User: The target is GrdX family protein from Catonella, and the binder is a 63-residue minibinder.
Target sequence: MKKKEVLIVTNNPLVKEKIGDSYNIDFIDGGIQDVMEKLRDMIHKGSKLLTHPLSGSVKPGQTPYKSVMIHVVEGNVDADSLLMIEDAIDNCKKFVKRVDEFREGTDEDKRFIDFTLISSGIESFEALK
Starting binder: RTIREYLPEEFGRPVTKIVFNKDEDRTAGRVWIEDEDDIVYALIEEDGTMSYFYNGVKREVKQ

Co-folded model of the target and the binder:
Amino acid sequence: MKKKEVLIVTNNPLVKEKIGDSYNIDFIDGGIQDVMEKLRDMIHKGSKLLTHPLSGSVKPGQTPYKSVMIHVVEGNVDADSLLMIEDAIDNCKKFVKRVDEFREGTDEDKRFIDFTLISSGIESFEALK
Amino acid sequence: RTIREYLPEEFGRPVTKIVFNKDEDRTAGRVWIEDEDDIVYALIEEDGTMSYFYNGVKREVKQ
Repeated sequence: MKKKEVLIVTNNPLVKEKIGDSYNIDFIDGGIQDVMEKLRDMIHKGSKLLTHPLSGSVKPGQTPYKSVMIHVVEGNVDADSLLMIEDAIDNCKKFVKRVDEFREGTDEDKRFIDFTLISSGIESFEALK
Repeated sequence: RTIREYLPEEFGRPVTKIVFNKDEDRTAGRVWIEDEDDIVYALIEEDGTMSYFYNGVKREVKQ
């Protein structure tokens, strides 16, 4: 699997800043639900998740940021990817929350945490080669 | 005190796994606690100040 076939779909500007020179970034100007819906569209065209969209046990209502690594390919729908993304979307709908309103001054912290989660996923992906 | 020493006392249960990632002078830690479904996210600042997130809420680590 070539690096150019990997895409990181993210709404986190820190991920775009830190990783964008190394991996293709699809930056979504929106919330977690917008990230999940983009991934679902790609999965329906045959792309395959490389990281779990709910990885790190961070619930949708606890952070405004999400980053997911996906293998961009066309073909038949990958059943595992479809199940994972539909479950993630269902969870987002249940936990519609405006985290920013409760936790002023923690936005940079949450950007950093999300960045470390996707960095860990990248490390694991690269170690499999 | 370190994160590995503080959190078991705070939660009343042992830490079962920690994974740290450092970027520049800031470190984040994913901390698994026994019988806890949610991961605790620790933050260690350049000056050594420590905090953690549990259920989306930031708390300070008391020295």
Everything said here about structure or binding is a computer prediction, taken from how a model scores the interface; none of it was measured. Round 1 changes asparagine 21 to arginine, in the binder's first strand. Does this variant retain less predicted affinity for the target than the template?

Expert: No, it is predicted to hold more, by a plain margin, so arginine 21 joins the template. Asn21 only packed against the target's Thr116. Arg21 still does, and it adds Ser119 and a salt bridge with the target's Glu123. The likely reason is charge: a long, positive side chain suits a spot beside an acid.

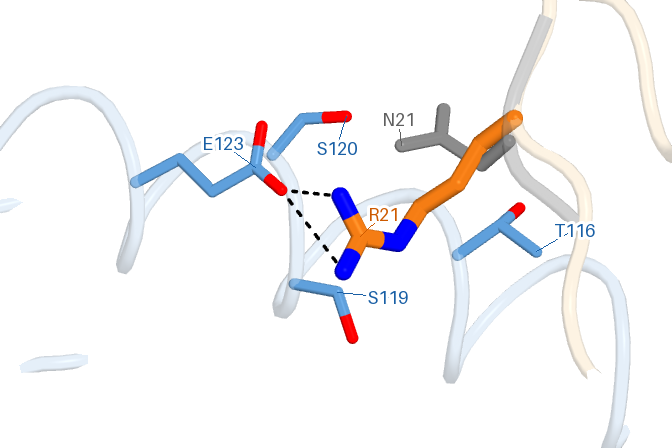
Asparagine 21 to arginine, with the old side chain in gray, the new one in orange and the target's Thr116, Ser119, Ser120 and Glu123 in blue. Each close-up shows one of several predicted models, with close polar atoms joined by dashes; the discussion ignores those that don't recur across predictions.

User: Round 2 makes two edits together: aspartate 23 to phenylalanine in strand 1, and alanine 28 to isoleucine in strand 2. Does the binder become less sticky toward the target in the predictions?

Expert: Yes, far less sticky, and the template stays as it was. Asp23 formed a salt bridge with the target's Lys18 and packed on Phe112 and Phe115. Phe23 keeps both of those aromatic neighbors and adds Thr116 and Ser119, but it has no charge to offer Lys18. Ile28 trades Ala28's contact with Phe112 for one with Ile113, keeping Thr116. Losing the negative charge near Lys18 may be what hurts, though the two edits came together and neither can be singled out.

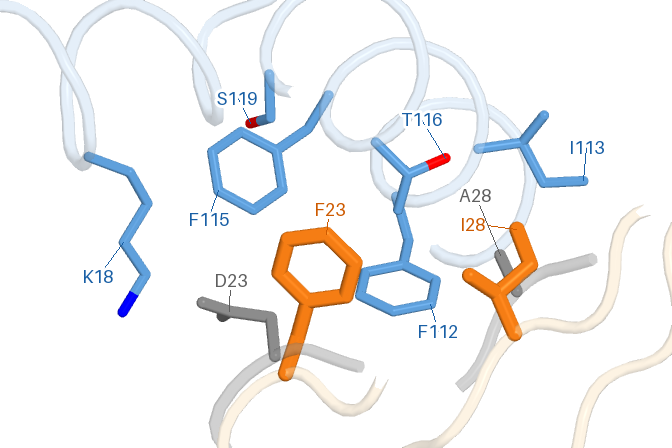
Aspartate 23 to phenylalanine and alanine 28 to isoleucine, with the target's Lys18, Phe112, Ile113, Phe115, Thr116 and Ser119.

User: Round 3 is arginine 26 to asparagine, in strand 2. How should it be ranked against the template in predicted binding?

Expert: Far below it, so arginine 26 remains. Arg26 forms a salt bridge with the target's Asp109 and packs on Phe112. The model can't place the asparagine variant reliably, so its new contacts are unknown. Asparagine is shorter and uncharged, so it cannot replace the salt bridge, which probably accounts for at least part of the loss.

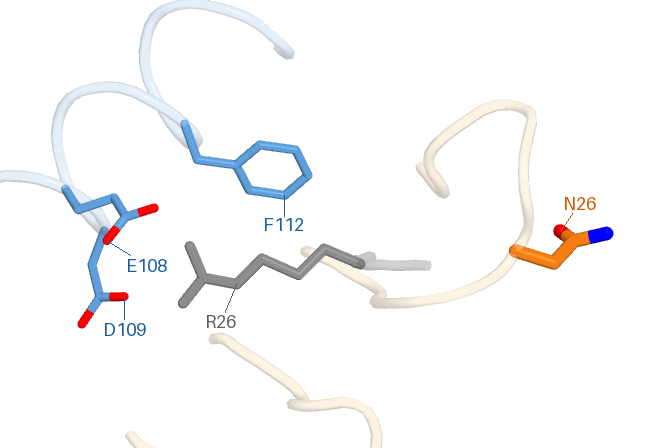
Arginine 26 to asparagine, laid onto the earlier design's pose, with the target's Glu108, Asp109 and Phe112.

User: Round 4 swaps one positive residue for another: lysine 58 to arginine, in strand 5. Does the variant retain less predicted affinity than the template?

Expert: Yes, it is expected to retain plainly less, and lysine 58 stays. Yet the contacts at this position look the same before and after: both side chains pack on the target's Thr106 and form a salt bridge with its Asp109. The one recorded loss is elsewhere, where the binder's Arg30 no longer packs on Gly56. The contacts don't really explain the drop.

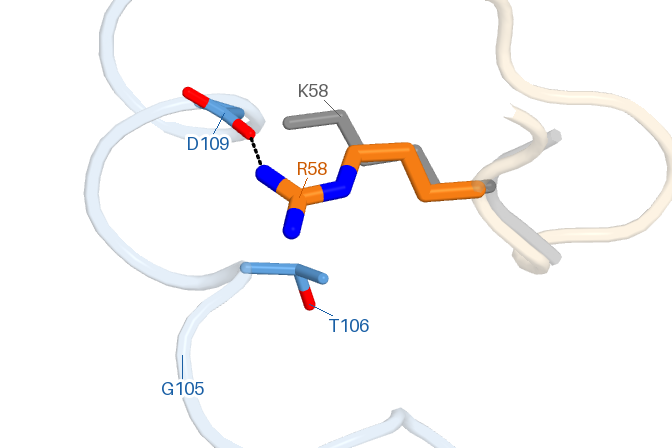
Lysine 58 to arginine, with the target's Gly105, Thr106 and Asp109.

User: Round 5 is arginine 30 to phenylalanine, in strand 2. Does the binder become less sticky in the predictions?

Expert: Yes, much less sticky, so the template is unchanged. Arg30 packs on the target's Gly56, and that is its only listed contact in the template. The phenylalanine variant gets no dependable placement. The edit replaces a flexible, charged chain with a rigid, greasy ring, which may suit this position poorly, but one modest contact is too little to account for so large a fall.

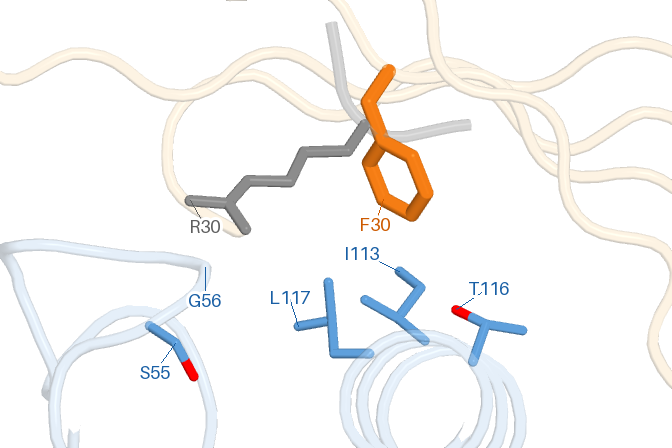
Arginine 30 to phenylalanine, laid onto the earlier design's pose, with the target's Ser55, Gly56, Ile113, Thr116 and Leu117.

User: Round 6 is aspartate 37 to asparagine, in a loop. It removes a charge and barely changes the size. Where does it rank against the template?

Expert: Far below it in predicted binding, so aspartate 37 is kept. Neither residue has a lasting contact with the target. The only recorded change is that the binder's Arg30 stops packing on Gly56. The contacts leave this result unexplained; the charge may matter in some way they don't show.

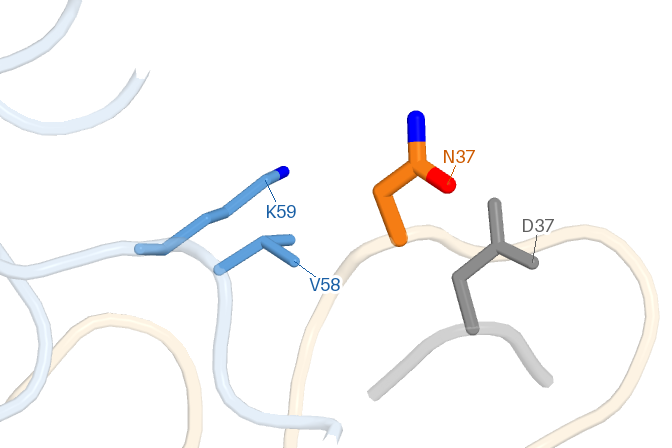
Aspartate 37 to asparagine, with the target's Val58 and Lys59.

User: Round 7 returns to position 23 in strand 1, with aspartate 23 to glutamate. Does this variant retain less predicted affinity than the template?

Expert: No, it is predicted to hold plainly more, and glutamate 23 is carried forward. The contacts alone would not suggest it. Asp23 had a salt bridge with the target's Lys18 and packed on Phe112 and Phe115; Glu23 keeps the two phenylalanines, but the salt bridge is no longer listed. Arg30 also loses its packing on Gly56. Glutamate does preserve the negative charge in this neighborhood, but why it beats aspartate is unclear.

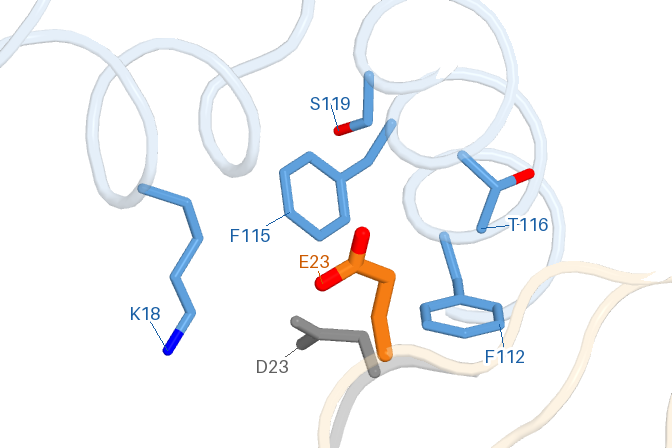
Aspartate 23 to glutamate, with the target's Lys18, Phe112, Phe115, Thr116 and Ser119.

User: Round 8 is leucine 43 to phenylalanine, in strand 3. Does the binder become less sticky toward the target in the model's view?

Expert: Yes, far less, and leucine 43 stays. Leu43 packs on the target's Asp109, Phe112 and Ile113. With phenylalanine there, the model offers no pose worth trusting. Both side chains are greasy, so size is the likelier problem: the bulkier ring may not fit where leucine does.

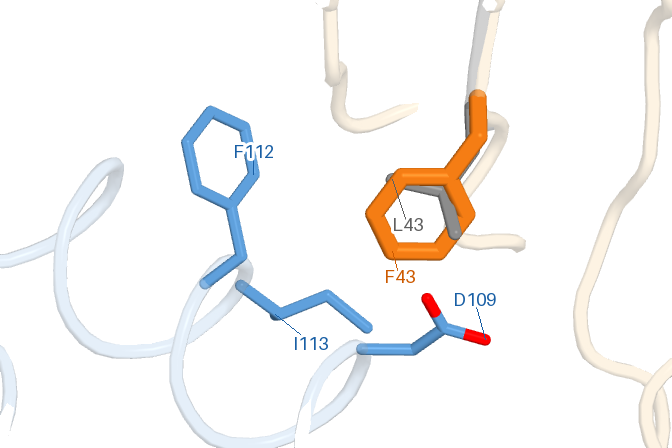
Leucine 43 to phenylalanine, with the target's Asp109, Phe112 and Ile113.

User: Round 9 is alanine 28 to lysine, in strand 2. How does it rank against the template?

Expert: Far below it, by prediction, so alanine 28 remains for now. Ala28 packs on the target's Phe112 and Thr116. The position of the lysine variant is too uncertain to read contacts from. A likely reason is the charge, which is costly to bury against a greasy surface such as Phe112.

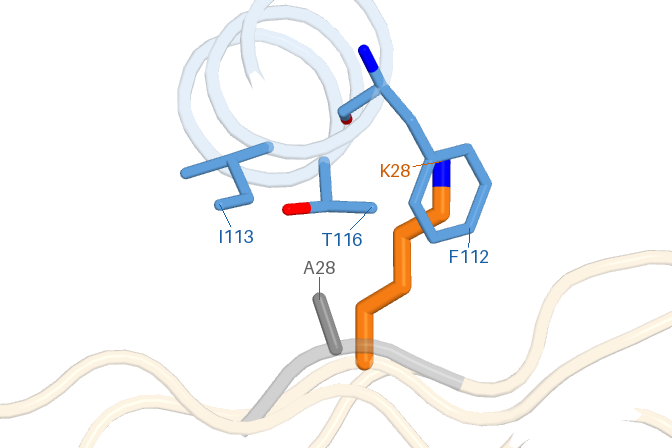
Alanine 28 to lysine, laid onto the earlier design's pose, with the target's Phe112, Ile113 and Thr116.

User: Round 10 pairs arginine 21 to glutamine with arginine 26 to lysine, in strands 1 and 2. Does the double variant retain less predicted affinity than the template?

Expert: Yes, far less, and both arginines stay. Arg21 packs on the target's Thr116 and Ser119 and forms a salt bridge with Glu123; Arg26 forms one with Asp109 and packs on Phe112. The model is unsure how the double variant sits. Glutamine has no charge with which to hold Glu123, which may contribute. Lysine keeps its charge, so its share of the loss can't be told from this pair.

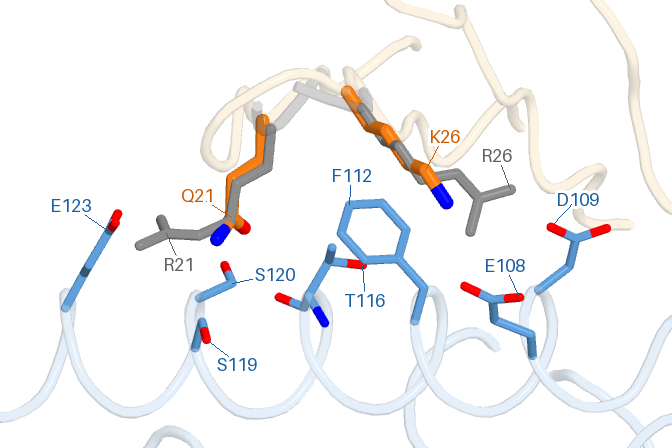
Arginine 21 to glutamine and arginine 26 to lysine, with the target's Glu108, Asp109, Phe112, Thr116, Ser119, Ser120 and Glu123.

User: Round 11 pairs two loop edits, glutamate 24 to leucine and isoleucine 39 to valine. Does the binder become less sticky in the predictions?

Expert: No, it is predicted to be about equally sticky, so neither edit is carried forward. Glu24 made a salt bridge with the target's Lys18. Leu24 instead packs on Leu14, Lys18 and Phe115, so a charge contact gives way to greasy ones. Ile39 packed on Gly56 and Ser57, while the smaller Val39 has no lasting contact. A gain at one position may be offsetting a loss at the other, but the pair can't show that.

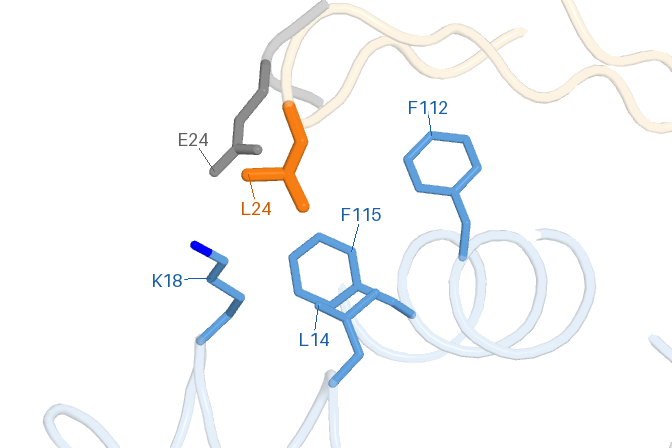
Glutamate 24 to leucine, with the target's Leu14, Lys18, Phe112 and Phe115.

User: Round 12 is tyrosine 41 to glutamine, in strand 3. Where does it rank against the template?

Expert: Far below it in predicted binding, and tyrosine 41 stays. Tyr41's side chain hydrogen-bonds to the backbone of the target's Gly56 and packs on Val58, Ile113 and Leu117. The glutamine variant has no trustworthy pose. Glutamine can still hydrogen-bond, but it lacks the aromatic ring, so lost greasy packing is the probable cost.

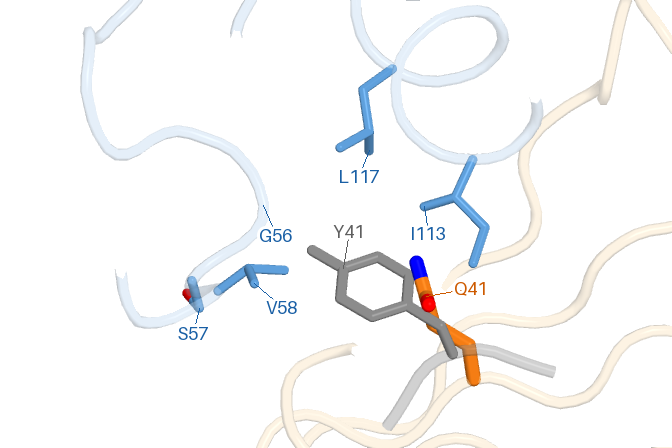
Tyrosine 41 to glutamine, laid onto the earlier design's pose, with the target's Gly56, Ser57, Val58, Ile113 and Leu117.

User: Round 13 pairs arginine 26 to lysine with lysine 58 to isoleucine, in strands 2 and 5. Does this variant retain less predicted affinity than the template?

Expert: Yes, far less, so the template keeps Arg26 and Lys58. Both form salt bridges with the target's Asp109; Arg26 also packs on Phe112, and Lys58 on Thr106. The model doesn't settle on a reliable arrangement for the variant. Isoleucine cannot pair with Asp109, a plausible part of the loss, but the two edits aren't separated here.

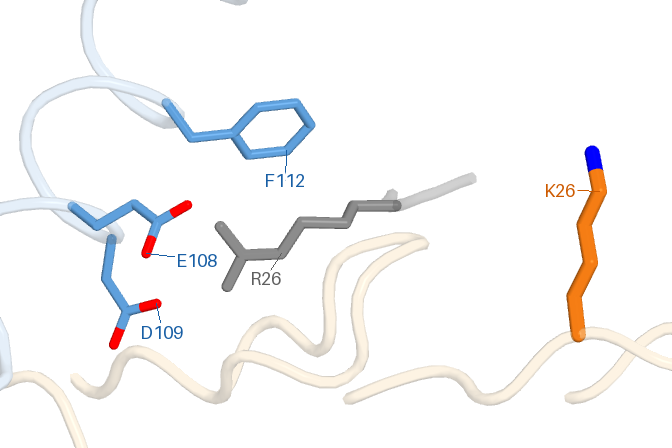
Arginine 26 to lysine, laid onto the earlier design's pose, with the target's Glu108, Asp109 and Phe112.

User: Round 14 pairs glutamate 24 to leucine, seen earlier, with alanine 28 to leucine. Does the binder become less sticky toward the target in the predictions?

Expert: No, it becomes plainly stickier, and both leucines enter the template. Leu24 again swaps the salt bridge with Lys18 for packing on the target's Leu14, Lys18 and Phe115. Ala28 touched Phe112 and Thr116; Leu28 packs on Ile113, Thr116 and Leu117. Nearby, Arg21 gains Ser120 and Glu23 gains Thr116, while Leu43 loses Ile113. Extra greasy packing is the likely reason, though the credit can't be divided between the two edits.

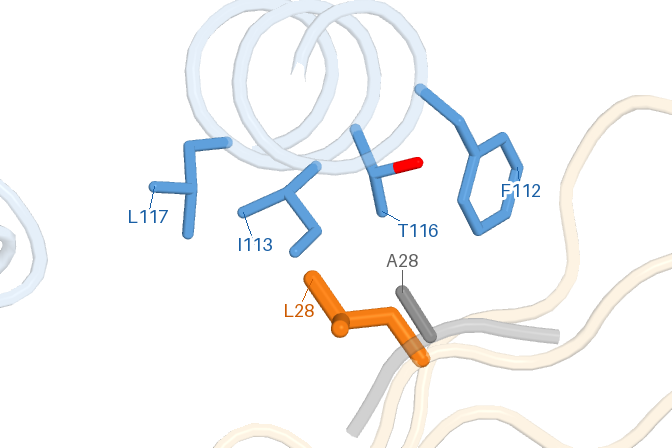
Alanine 28 to leucine, with the target's Phe112, Ile113, Thr116 and Leu117.

User: Round 15 is tyrosine 41 to serine. How does it rank against the template?

Expert: Far below it, the model predicts, so tyrosine 41 stays. In the current template, Tyr41's side chain hydrogen-bonds to the backbone of the target's Gly56 and Val58 and packs on Val58, Ile113 and Leu117. Ser41 keeps only the packing on Ile113. Serine is probably too small to fill the space the ring occupied.

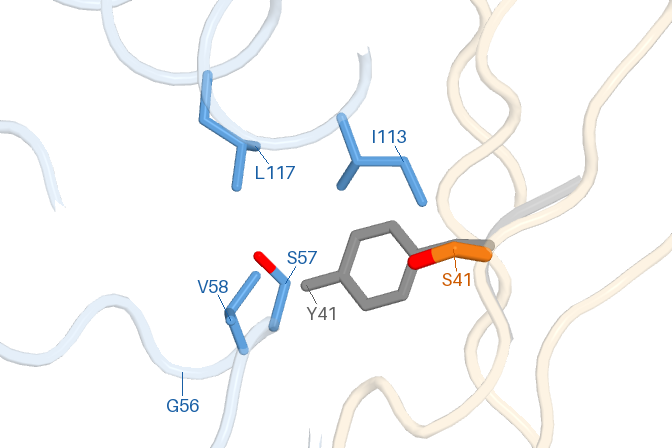
Tyrosine 41 to serine, with the target's Gly56, Ser57, Val58, Ile113 and Leu117.

User: Round 16 is lysine 58 to glutamate, a reversal of charge in strand 5. Does the variant retain less predicted affinity than the template?

Expert: Yes, far less, and lysine 58 stays. Lys58 forms a salt bridge with the target's Asp109 and packs on Thr106. Glu58 still packs on Thr106 and finds a new salt bridge with the target's Arg103, but that doesn't rescue it. The likely trouble is a negative side chain placed where a positive one had been answering Asp109.

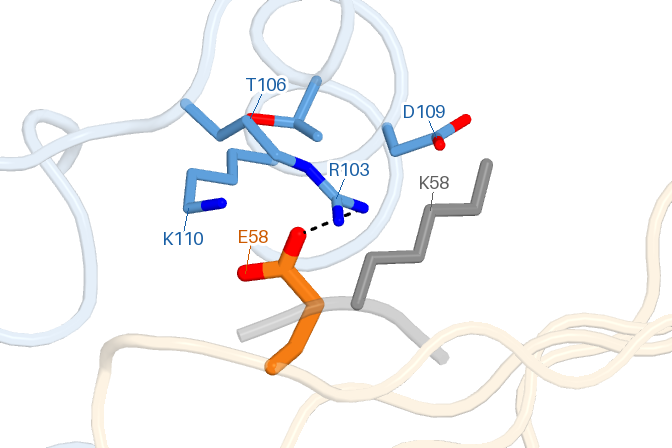
Lysine 58 to glutamate, with the target's Arg103, Thr106, Asp109 and Lys110.

User: Which design stands as the best, and how does it compare with the start?

Expert: The best is the template left after round 14. It carries arginine 21, glutamate 23, leucine 24 and leucine 28, and it is predicted to bind far better than the starting design.
Final binder: RTIREYLPEEFGRPVTKIVFRKELDRTLGRVWIEDEDDIVYALIEEDGTMSYFYNGVKREVKQ

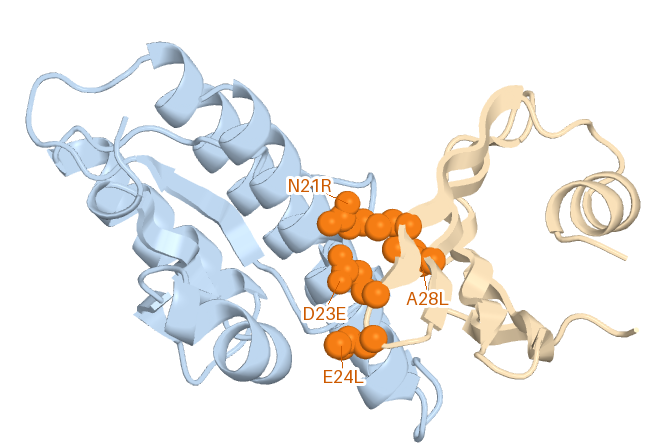
The whole final complex, with the target in pale blue, the binder in pale orange and the side chains that differ from the start as orange spheres.

User: So what does this target want from a binder?

Expert: The predictions favor greasy side chains of the right size, ringed by well-placed charges. At the center, keep Tyr41 and Leu43 against the target's Phe112, Ile113, Val58 and Leu117. Glutamine or serine at 41 is far worse, and so is phenylalanine at 43. Phe53 packs on Thr106, Asp109, Lys110 and Ile113 in the final design, but no round tests it.

Leucine looks favorable at 24 and 28, though its gain came only when both were changed together. Avoid lysine at 28. Isoleucine there is doubtful, since it failed only alongside phenylalanine 23.

For charge, the predictions favor arginine at 21, near the target's Glu123, and both Arg26 and Lys58 around Asp109. Asparagine at 26 is far worse; lysine there failed too, but only in pairs. At 58, even arginine is worse than lysine, and glutamate is far worse. Position 23 favors an acid, glutamate over aspartate, for reasons the contacts don't reveal.

Finally, leave Arg30 and Asp37 alone: the single replacements tried, phenylalanine and asparagine, are both predicted to cost a great deal, even though the contacts there explain little. A short contact list does not make a position safe to change.